Design review of a minibinder against a Tateyamaria Arm DNA-binding domain-containing protein

The target was an Arm DNA-binding domain-containing protein from Tateyamaria sp., and the sequence used may represent one domain of it. Its binding site comprised one face of a helix, the neighbouring strands and a connecting loop.

Target sequence: MALHKLTDAKARNFKGTGKIGDGGGLWLVSQESGAKQWFARISIQGKRREIGLGGYPVVTLEMARRFALEARRVAKEGGEALFCCCSVNGGF

Starting binder sequence: DDYEALSPRERRKFRSLKRQMIRSGRRGRAPRFSRENRRFYRSLLRRARESPRYRRIMRRMIAALLAA

Structure prediction before any mutation:
């Protein structure tokens, strides 16, 4: 159970190129330009997916955490439905 | 359908937000939200914490993102 490893201070002060994780598949990625972006890495049916959540600090740590939590729940609870029945979510 | 709980204006914002996140994800980038879309996104996340209806709406968006 390695969740909530980041703090607002750590996210603010993270610099350079690289990434740091909050746990639960949530990552803050810093680029050479100084831009920082949130990504959620989610495993679903044995496949790894990455979802861009938005740039730091416009997307806050709290927002990113809420998204990552719901994404993990979707991956666990609805993973088969995403790939088994094309008509369920086709009405966009 | 829980999606119908949103007003027409909210549904338009939801679709716009979803398209933006899908497009950005296909480019390997995080989306850049407008001020208005950020406010809507934040509100949706807050309401989803307390309302099963809004939580299902948010999960519908996430399912689309994971399937994209």
């Amino acid at each position: 159970m390695a969740l909530h490893k980041l703090t607002d201070a750590k996210a603010r002060n993270f610099k350079g190129t690289g990434k740091i994780g909050d746990g639960g598949g949530l990552w803050l990625v810093s680029q050479e330009s100084g831009a920082k972006q949130w990504f959620a890495r989610i495993s679903i049916q044995g496949k790894r997916r990455e979802i861009g959540l938005g740039g730091y600090p416009v997307v806050t740590l709290e927002m990113a955490r809420r998204f990552a939590l719901e994404a993990r729940r979707v991956a666990k609870e609805g993973g088969e439905a995403l790939f088994c029945c094309c008509s369920v979510n086709g009405g966009f | 359908d829980d999606y119908e709980a949103l007003s027409p204006r909210e549904r338009r914002k939801f679709r716009s937000l979803k398209r933006q996140m899908i497009r950005s994800g296909r480019r390997g980038r995080a989306p850049r939200f407008s001020r208005e879309n950020r406010r809507f996104y934040r509100s949706l996340l807050r309401r989803a914490r307390e309302s099963p209806r809004y939580r299902r709406i948010m999960r519908r968006m996430i399912a689309a993102l994971l399937a994209a």

All structures and binding changes described here were computed predictions, not measurements.

The 68-residue binder began with three helices. Its first placed Met21 against target Leu53 and Phe67, and the following loop lay along target Gly52 to Gly54. Its second helix met target Val58, Met63, Arg66 and Phe67, while its third ran across target Phe67, Glu70 and Val74 to the strand residues Ile42, Arg49 and Ile51. Each variant was built on and compared with the best design so far, called the baseline.

The first variant changed binder glycine 28 to alanine and was predicted to bind more weakly. The loop glycine had only grazed target Phe39. Alanine gained a backbone hydrogen bond to target Gln31, but binder Pro31 lost contact with target Gly52, and binder Arg59 lost its salt bridge to target Glu77. Restricting a flexible glycine may have shifted the fit. Glycine was retained.

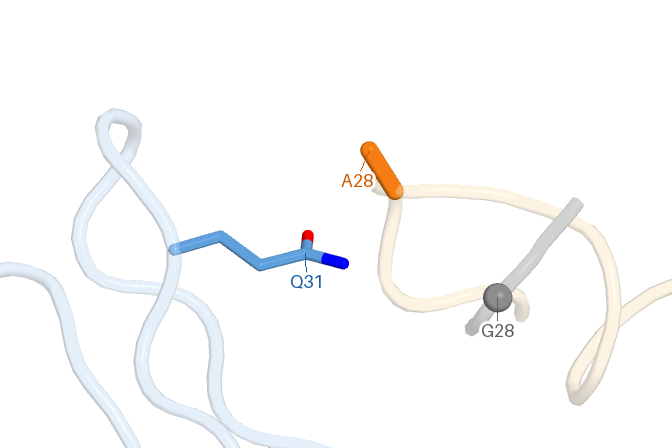
Glycine 28 to alanine near target Gln31, with the old binder laid onto the new pose, the old residue in gray, the new in orange and the target in blue. Throughout, dashed lines are the polar contacts of just the one model drawn; the description keeps to bonds found in a majority of the models.

Changing alanine 30 to serine, proline 31 to valine, arginine 60 to tyrosine and alanine 68 to serine left predicted binding about the same. Ser30 traded packing against target Gln37, Gly52 and Gly54 for a backbone hydrogen bond to Gln37, and Val31 gave up proline's hold on the strand. Position 60 lost target Phe92, and position 68 lost its backbone bond to target Arg49. The new bond may have offset these losses. The baseline was unchanged.

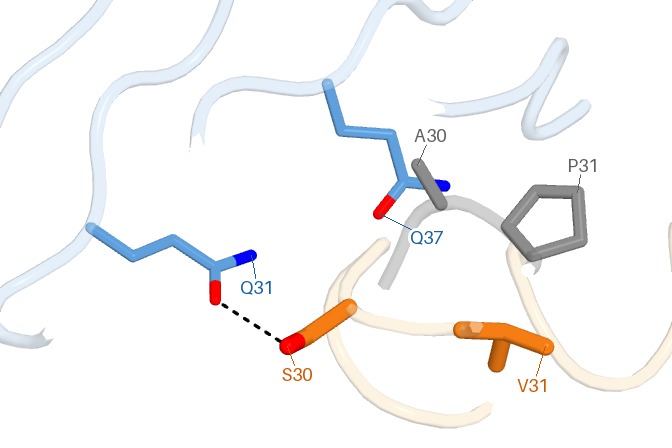
Alanine 30 to serine and proline 31 to valine near target Gln31 and Gln37, with the old binder laid onto the new pose.

Arginine 29 to histidine, alanine 30 to proline, isoleucine 62 to methionine and leucine 66 to serine together came out far behind in the prediction and were dropped. No reliable bound arrangement emerged. Binder Ile62 had covered target Phe67, Glu70, Ala71 and Val74, while Leu66 had sat among target Ile42, Ile44, Ile51 and Val74. A small polar serine would suit that hydrophobic patch poorly, although its effect was not isolated.

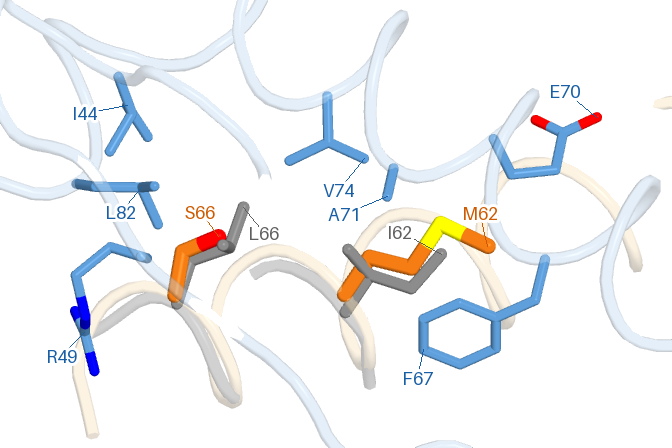
Leucine 66 to serine and isoleucine 62 to methionine, laid onto the earlier pose near target Ile44, Arg49, Phe67 and Val74.

With leucine 65 to isoleucine alone, the binder was predicted to bind more tightly. This third-helix leucine had touched target Ile51 and Phe67, whereas isoleucine rested only on Ile51. The contacts did not explain the gain, though a side chain branched nearer the backbone may have fitted better beside the strand. This variant became the baseline.

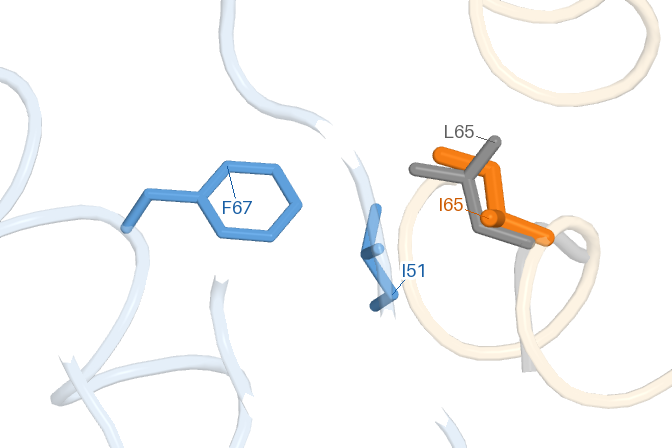
Leucine 65 to isoleucine beside target Ile51 and Phe67.

Replacing methionine 21 with phenylalanine, along with arginine 59 to glutamine, arginine 60 to glutamate and isoleucine 62 to leucine, was expected to reduce affinity sharply. Binder positions 21 and 62 kept their partners, and position 60 had no stable contact before or after. Gln59 exchanged salt bridges with target Glu70 and Glu77 for a hydrogen bond to Glu70. Lost charge pairing or altered hydrophobic shape could have been responsible. None of these replacements was kept.

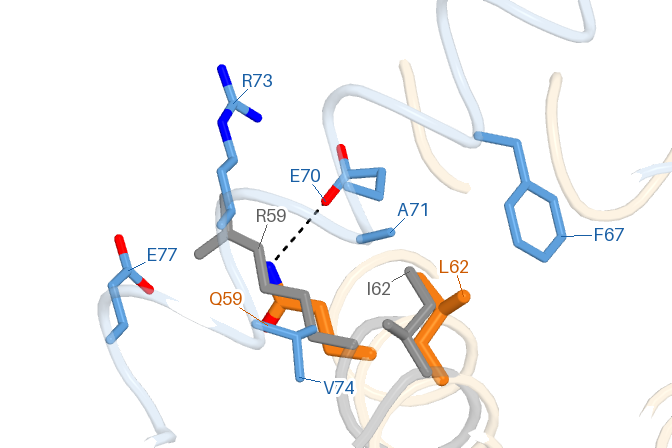
Isoleucine 62 to leucine and arginine 59 to glutamine near target Phe67, Glu70, Val74 and Glu77.

The next variant combined phenylalanine 14 to asparagine, lysine 18 to arginine, arginine 60 to phenylalanine and isoleucine 65 to leucine, and was predicted to bind much more weakly. It could not be placed on the target with confidence and was set aside. It undid the favourable replacement at binder position 65 and removed the first-helix ring that had met target Phe92, but neither clearly accounted for so large a loss.

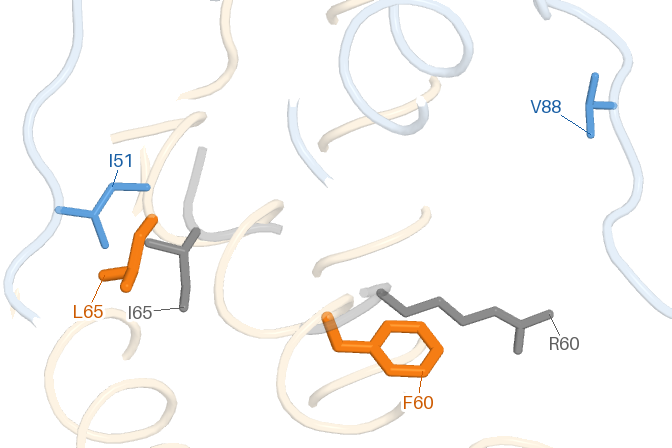
Isoleucine 65 to leucine and arginine 60 to phenylalanine with target Ile51 and Val88.

Lysine 18 to valine, alanine 30 to lysine, phenylalanine 33 to tyrosine and leucine 45 to lysine were together expected to hurt badly. The binding position became uncertain, and the baseline stood. Binder Ala30 had fitted close to target Gln37, Gly52 and Gly54, where lysine may have lacked room. Binder Leu45 had leaned on target Met63, Arg66 and Phe67, so lysine there would bring a positive charge to a largely nonpolar surface beside an arginine.

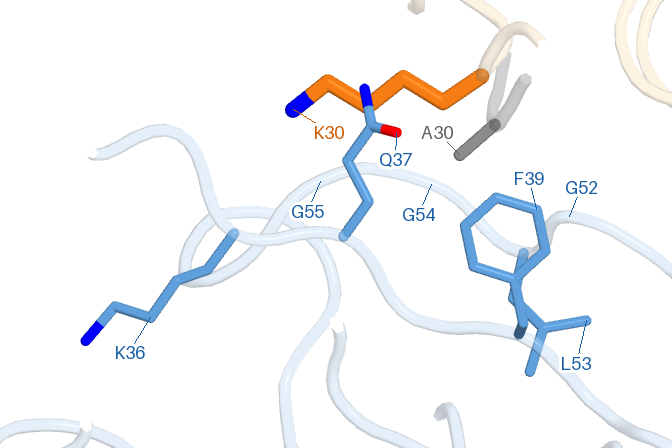
Alanine 30 to lysine, laid onto the earlier pose near target Gln37, Phe39, Gly52 and Gly54.

A variant carrying arginine 11 to glutamine, phenylalanine 14 to tyrosine, arginine 42 to methionine and isoleucine 65 to alanine came out behind in the prediction and was not kept. Binder Met42 reached target Val59 as well as Met63, and Ala65 still touched target Ile51. However, positions 11 and 14 both released target Phe92, and binder Met21, Phe33 and Leu45 lost target Leu53, Val59 and Arg66, respectively. The scattered losses probably outweighed the local gain.

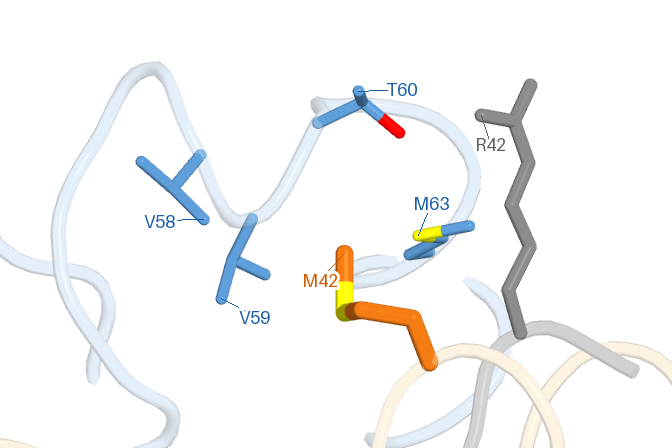
Arginine 42 to methionine near target Val58, Val59, Thr60 and Met63.

On its own, phenylalanine 33 to methionine was expected to reduce affinity. The ring in the binder loop had rested on target Val59, while methionine merely brushed target Leu53. Binder Ala30 gained a backbone hydrogen bond to target Gln37 but lost Gly52, and binder Ala67 picked up target Leu82. A rigid ring may have supported the loop better than a flexible chain. Phenylalanine stayed.

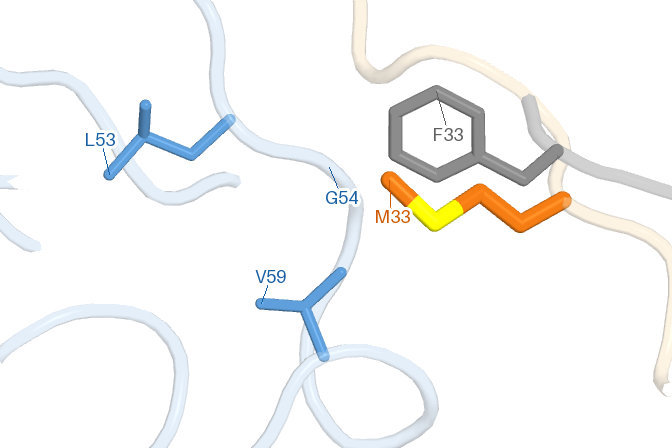
Phenylalanine 33 to methionine beside target Leu53, Gly54 and Val59.

Phenylalanine 14 to glutamine came out about level in the prediction and was not carried forward. Contact with target Phe92 disappeared. Binder Ser24 gained a hydrogen bond to the backbone of target Gly52, and binder Phe33 took over from Met21 against target Leu53. The aromatic contact at the target's terminus therefore appeared dispensable.

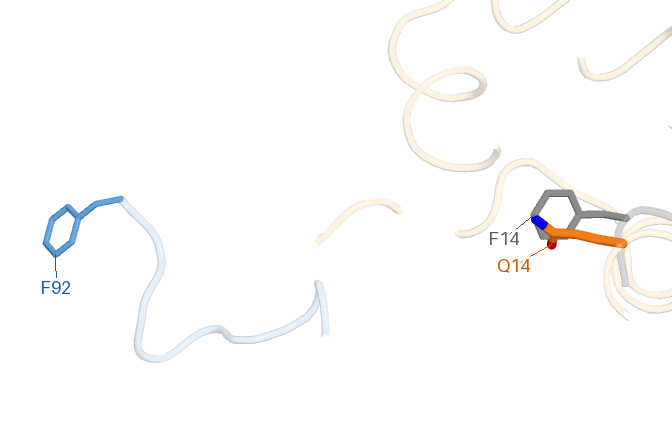
Phenylalanine 14 to glutamine beside target Phe92.

Changing only leucine 66 to tyrosine gave a design predicted to bind far more weakly, with no dependable placement on the target. Leucine had nestled against target Ile42, Arg49 and Ile51 while making a backbone hydrogen bond to that arginine. The larger ring and its hydroxyl probably could not fit the same space. Leucine was retained.

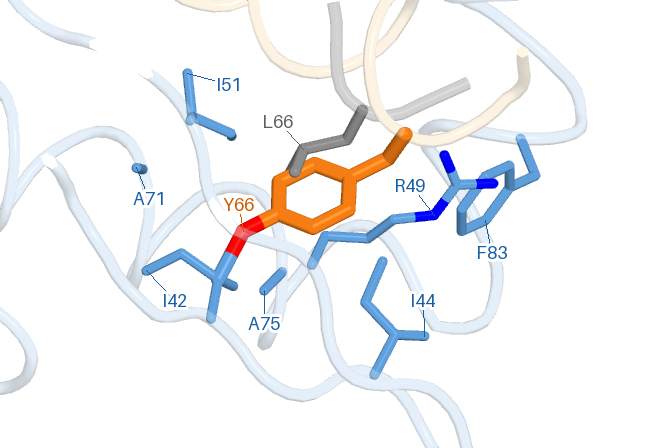
Leucine 66 to tyrosine among target Ile42, Ile44, Arg49 and Ile51.

Glycine 25 to alanine, alanine 30 to glycine, arginine 49 to glycine and methionine 58 to leucine were together expected to enhance affinity. In the binder, Ala25 made light new contact with target Glu50 and Ile51, Gly30 sat more loosely on the strands, and position 58 moved from target Phe67 to Glu70. Removing binder Arg49 took a positive charge away from target Arg66.

Elsewhere, binder Tyr41 and Arg42 gained hydrogen bonds to the backbones of target Leu53 and Val58, respectively. Binder Leu66 gained target Val74, while Phe33 lost target Val59. Reduced repulsion and a resettled loop may have seated the second helix better, but no single replacement could be credited. All four entered the baseline.

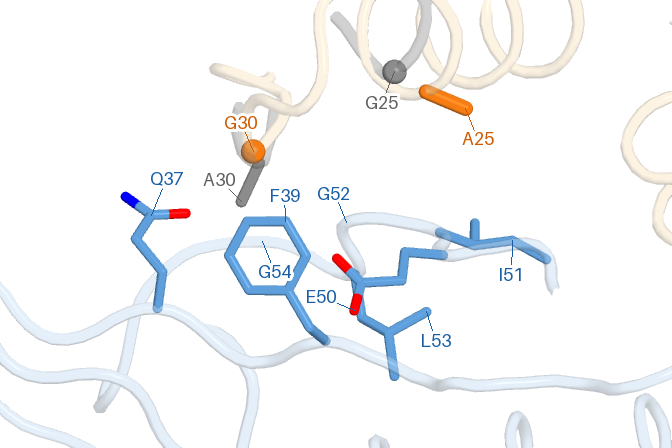
Alanine 30 to glycine and glycine 25 to alanine near target Gln37, Phe39, Glu50, Ile51 and Gly52.

With arginine 29 to lysine, arginine 38 to lysine, isoleucine 65 to alanine and leucine 66 to methionine, the design fell far behind in the prediction and was discarded. Both lysines preserved the earlier contacts. Ala65 lacked the backbone hydrogen bond to target Arg49 that Ile65 had by then formed, and Met66 shifted its packing from that arginine toward target Ile44 and Ala75. Binder Tyr41 lost target Phe67, and Arg42 lost its bond to target Val58. Reshaping the end of the third helix may have disturbed the second.

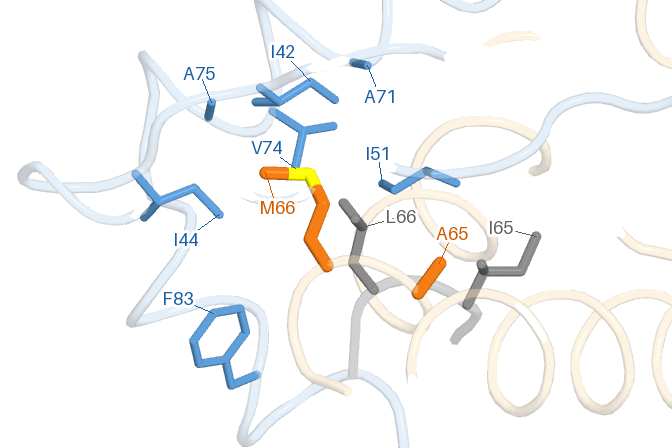
Leucine 66 to methionine and isoleucine 65 to alanine near target Ile42, Ile44, Ile51, Val74 and Ala75.

Alanine 25 to tyrosine, arginine 42 to tryptophan, arginine 46 to glutamine and leucine 58 to lysine were expected to reduce affinity greatly as a group. No convincing complex was obtained, so the baseline held. Binder Arg46 had made no lasting contact, but Arg42 had bonded to the backbone of target Val58 and lain against Met63. Losing that bond, or crowding the interface with rings at binder positions 25 and 42, were plausible causes.

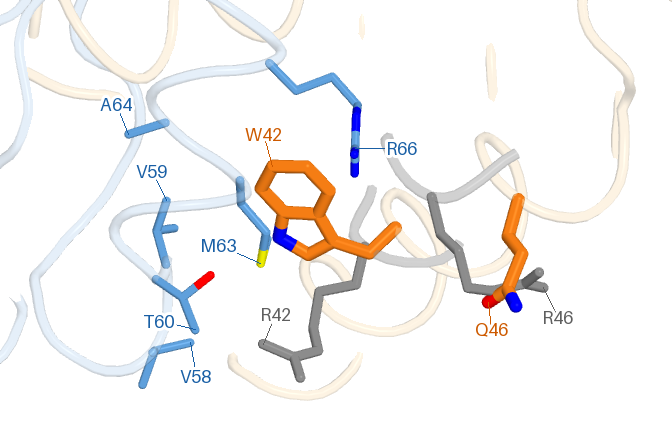
Arginine 42 to tryptophan and arginine 46 to glutamine, laid onto the earlier pose near target Val58, Met63 and Arg66.

Arginine 38 to glutamate was expected neither to help nor to hurt appreciably. Both side chains lay against target Val58 from the binder's second helix, suggesting that this contact relied on their nonpolar portions and was indifferent to charge. The baseline kept arginine.

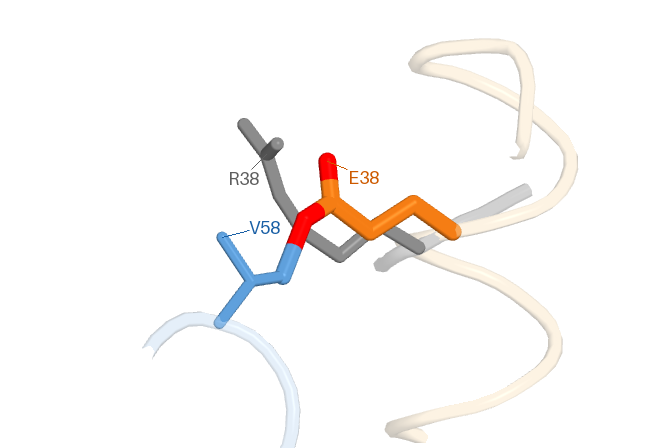
Arginine 38 to glutamate beside target Val58.

A variant with tyrosine 41 to leucine, glycine 49 to isoleucine, isoleucine 62 to glutamate and leucine 66 to phenylalanine was predicted to bind much more weakly. Its bound arrangement was unresolved, and it was not adopted. Leu41 lacked the hydroxyl that had presumably bonded to target Leu53. Glu62 would put a negative charge on a mostly hydrophobic surface beside target Glu70, and Phe66 may have crowded its site as tyrosine seemed to.

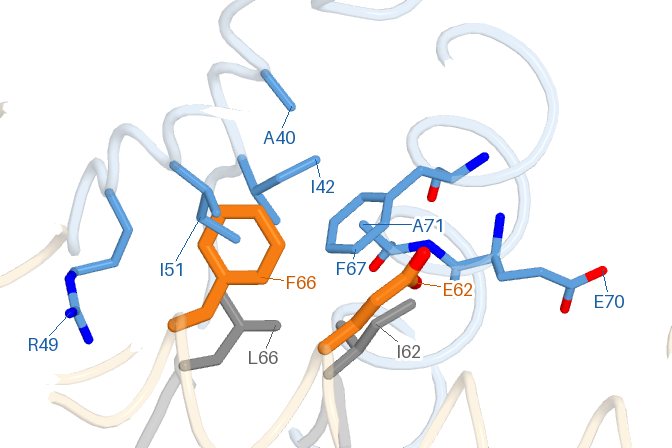
Leucine 66 to phenylalanine and isoleucine 62 to glutamate, laid onto the earlier pose near target Ile42, Ile51, Phe67 and Glu70.

Combining proline 31 to lysine, arginine 42 to tyrosine, isoleucine 62 to valine and leucine 66 to isoleucine was expected to hurt severely. Lys31 left the target strand, and Tyr42 gained packing on target Val58 and Val59 but lost the hydrogen bond. Val62 kept its partners with a smaller side chain, while Ile66 exchanged packing on target Arg49 and Ile51 for Ile44. Binder Arg38 and Arg59 also lost packing against target Val58 and Glu70, respectively. Several disruptions may have added up, and the variant was dropped.

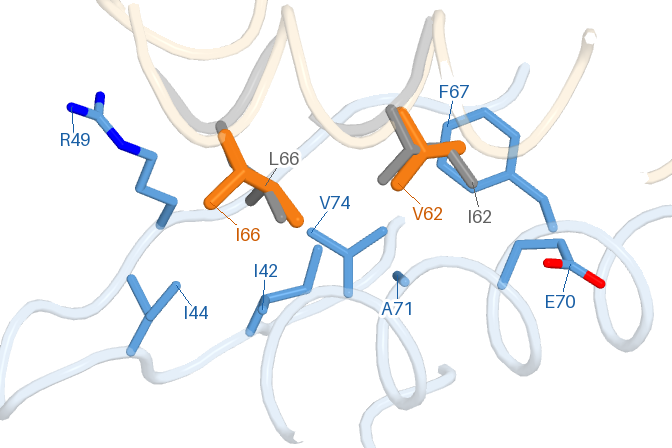
Leucine 66 to isoleucine and isoleucine 62 to valine near target Ile42, Ile44, Arg49, Phe67 and Val74.

The best design overall carried leucine 65 to isoleucine, glycine 25 to alanine, alanine 30 to glycine, arginine 49 to glycine and methionine 58 to leucine. It was predicted to bind far more tightly than the starting binder, and its interface was modelled with confidence.

Final binder sequence: DDYEALSPRERRKFRSLKRQMIRSARRGRGPRFSRENRRFYRSLLRRAGESPRYRRILRRMIAAILAA

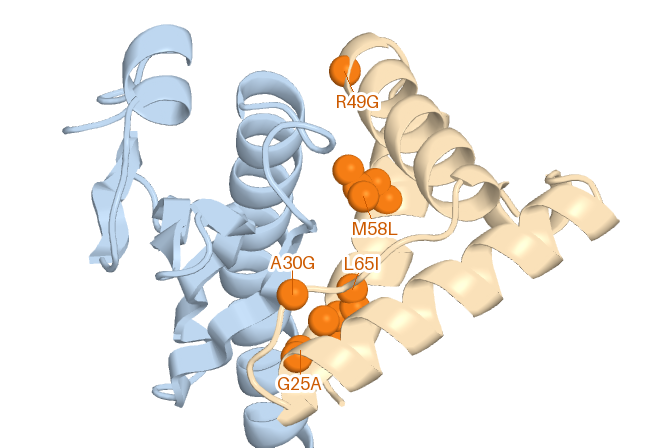
The final complex, with the target in pale blue, the binder in pale orange and the side chains that differ from the start as orange spheres.

The predictions favoured precisely shaped aliphatic side chains on the binder's third helix: Ile62 over target Phe67, Ala71 and Val74, Ile65 on target Ile51, and Leu66 among target Ile42, Ile51 and Val74. Binder positions 65 and 66 also made backbone hydrogen bonds to target Arg49. Every variant that altered position 62 or 66 fell far behind, although only tyrosine at 66 was tested alone.

Around that core, the favoured design set nonpolar Met21 and Leu45 against target Phe67, laid Pro31 on the strand and kept aromatic Phe33 in the loop. Its Tyr41 and Arg42 bonded to the target backbone, and its Arg59 paired with target Glu70. Binder positions 14 and 38 each tolerated a very different side chain. The predictions favoured glycine at binder position 28 and, on the less certain evidence of combined replacements, avoiding bulk at 25 and 30, charge at 45 and 62, and positive side chains facing target Arg66.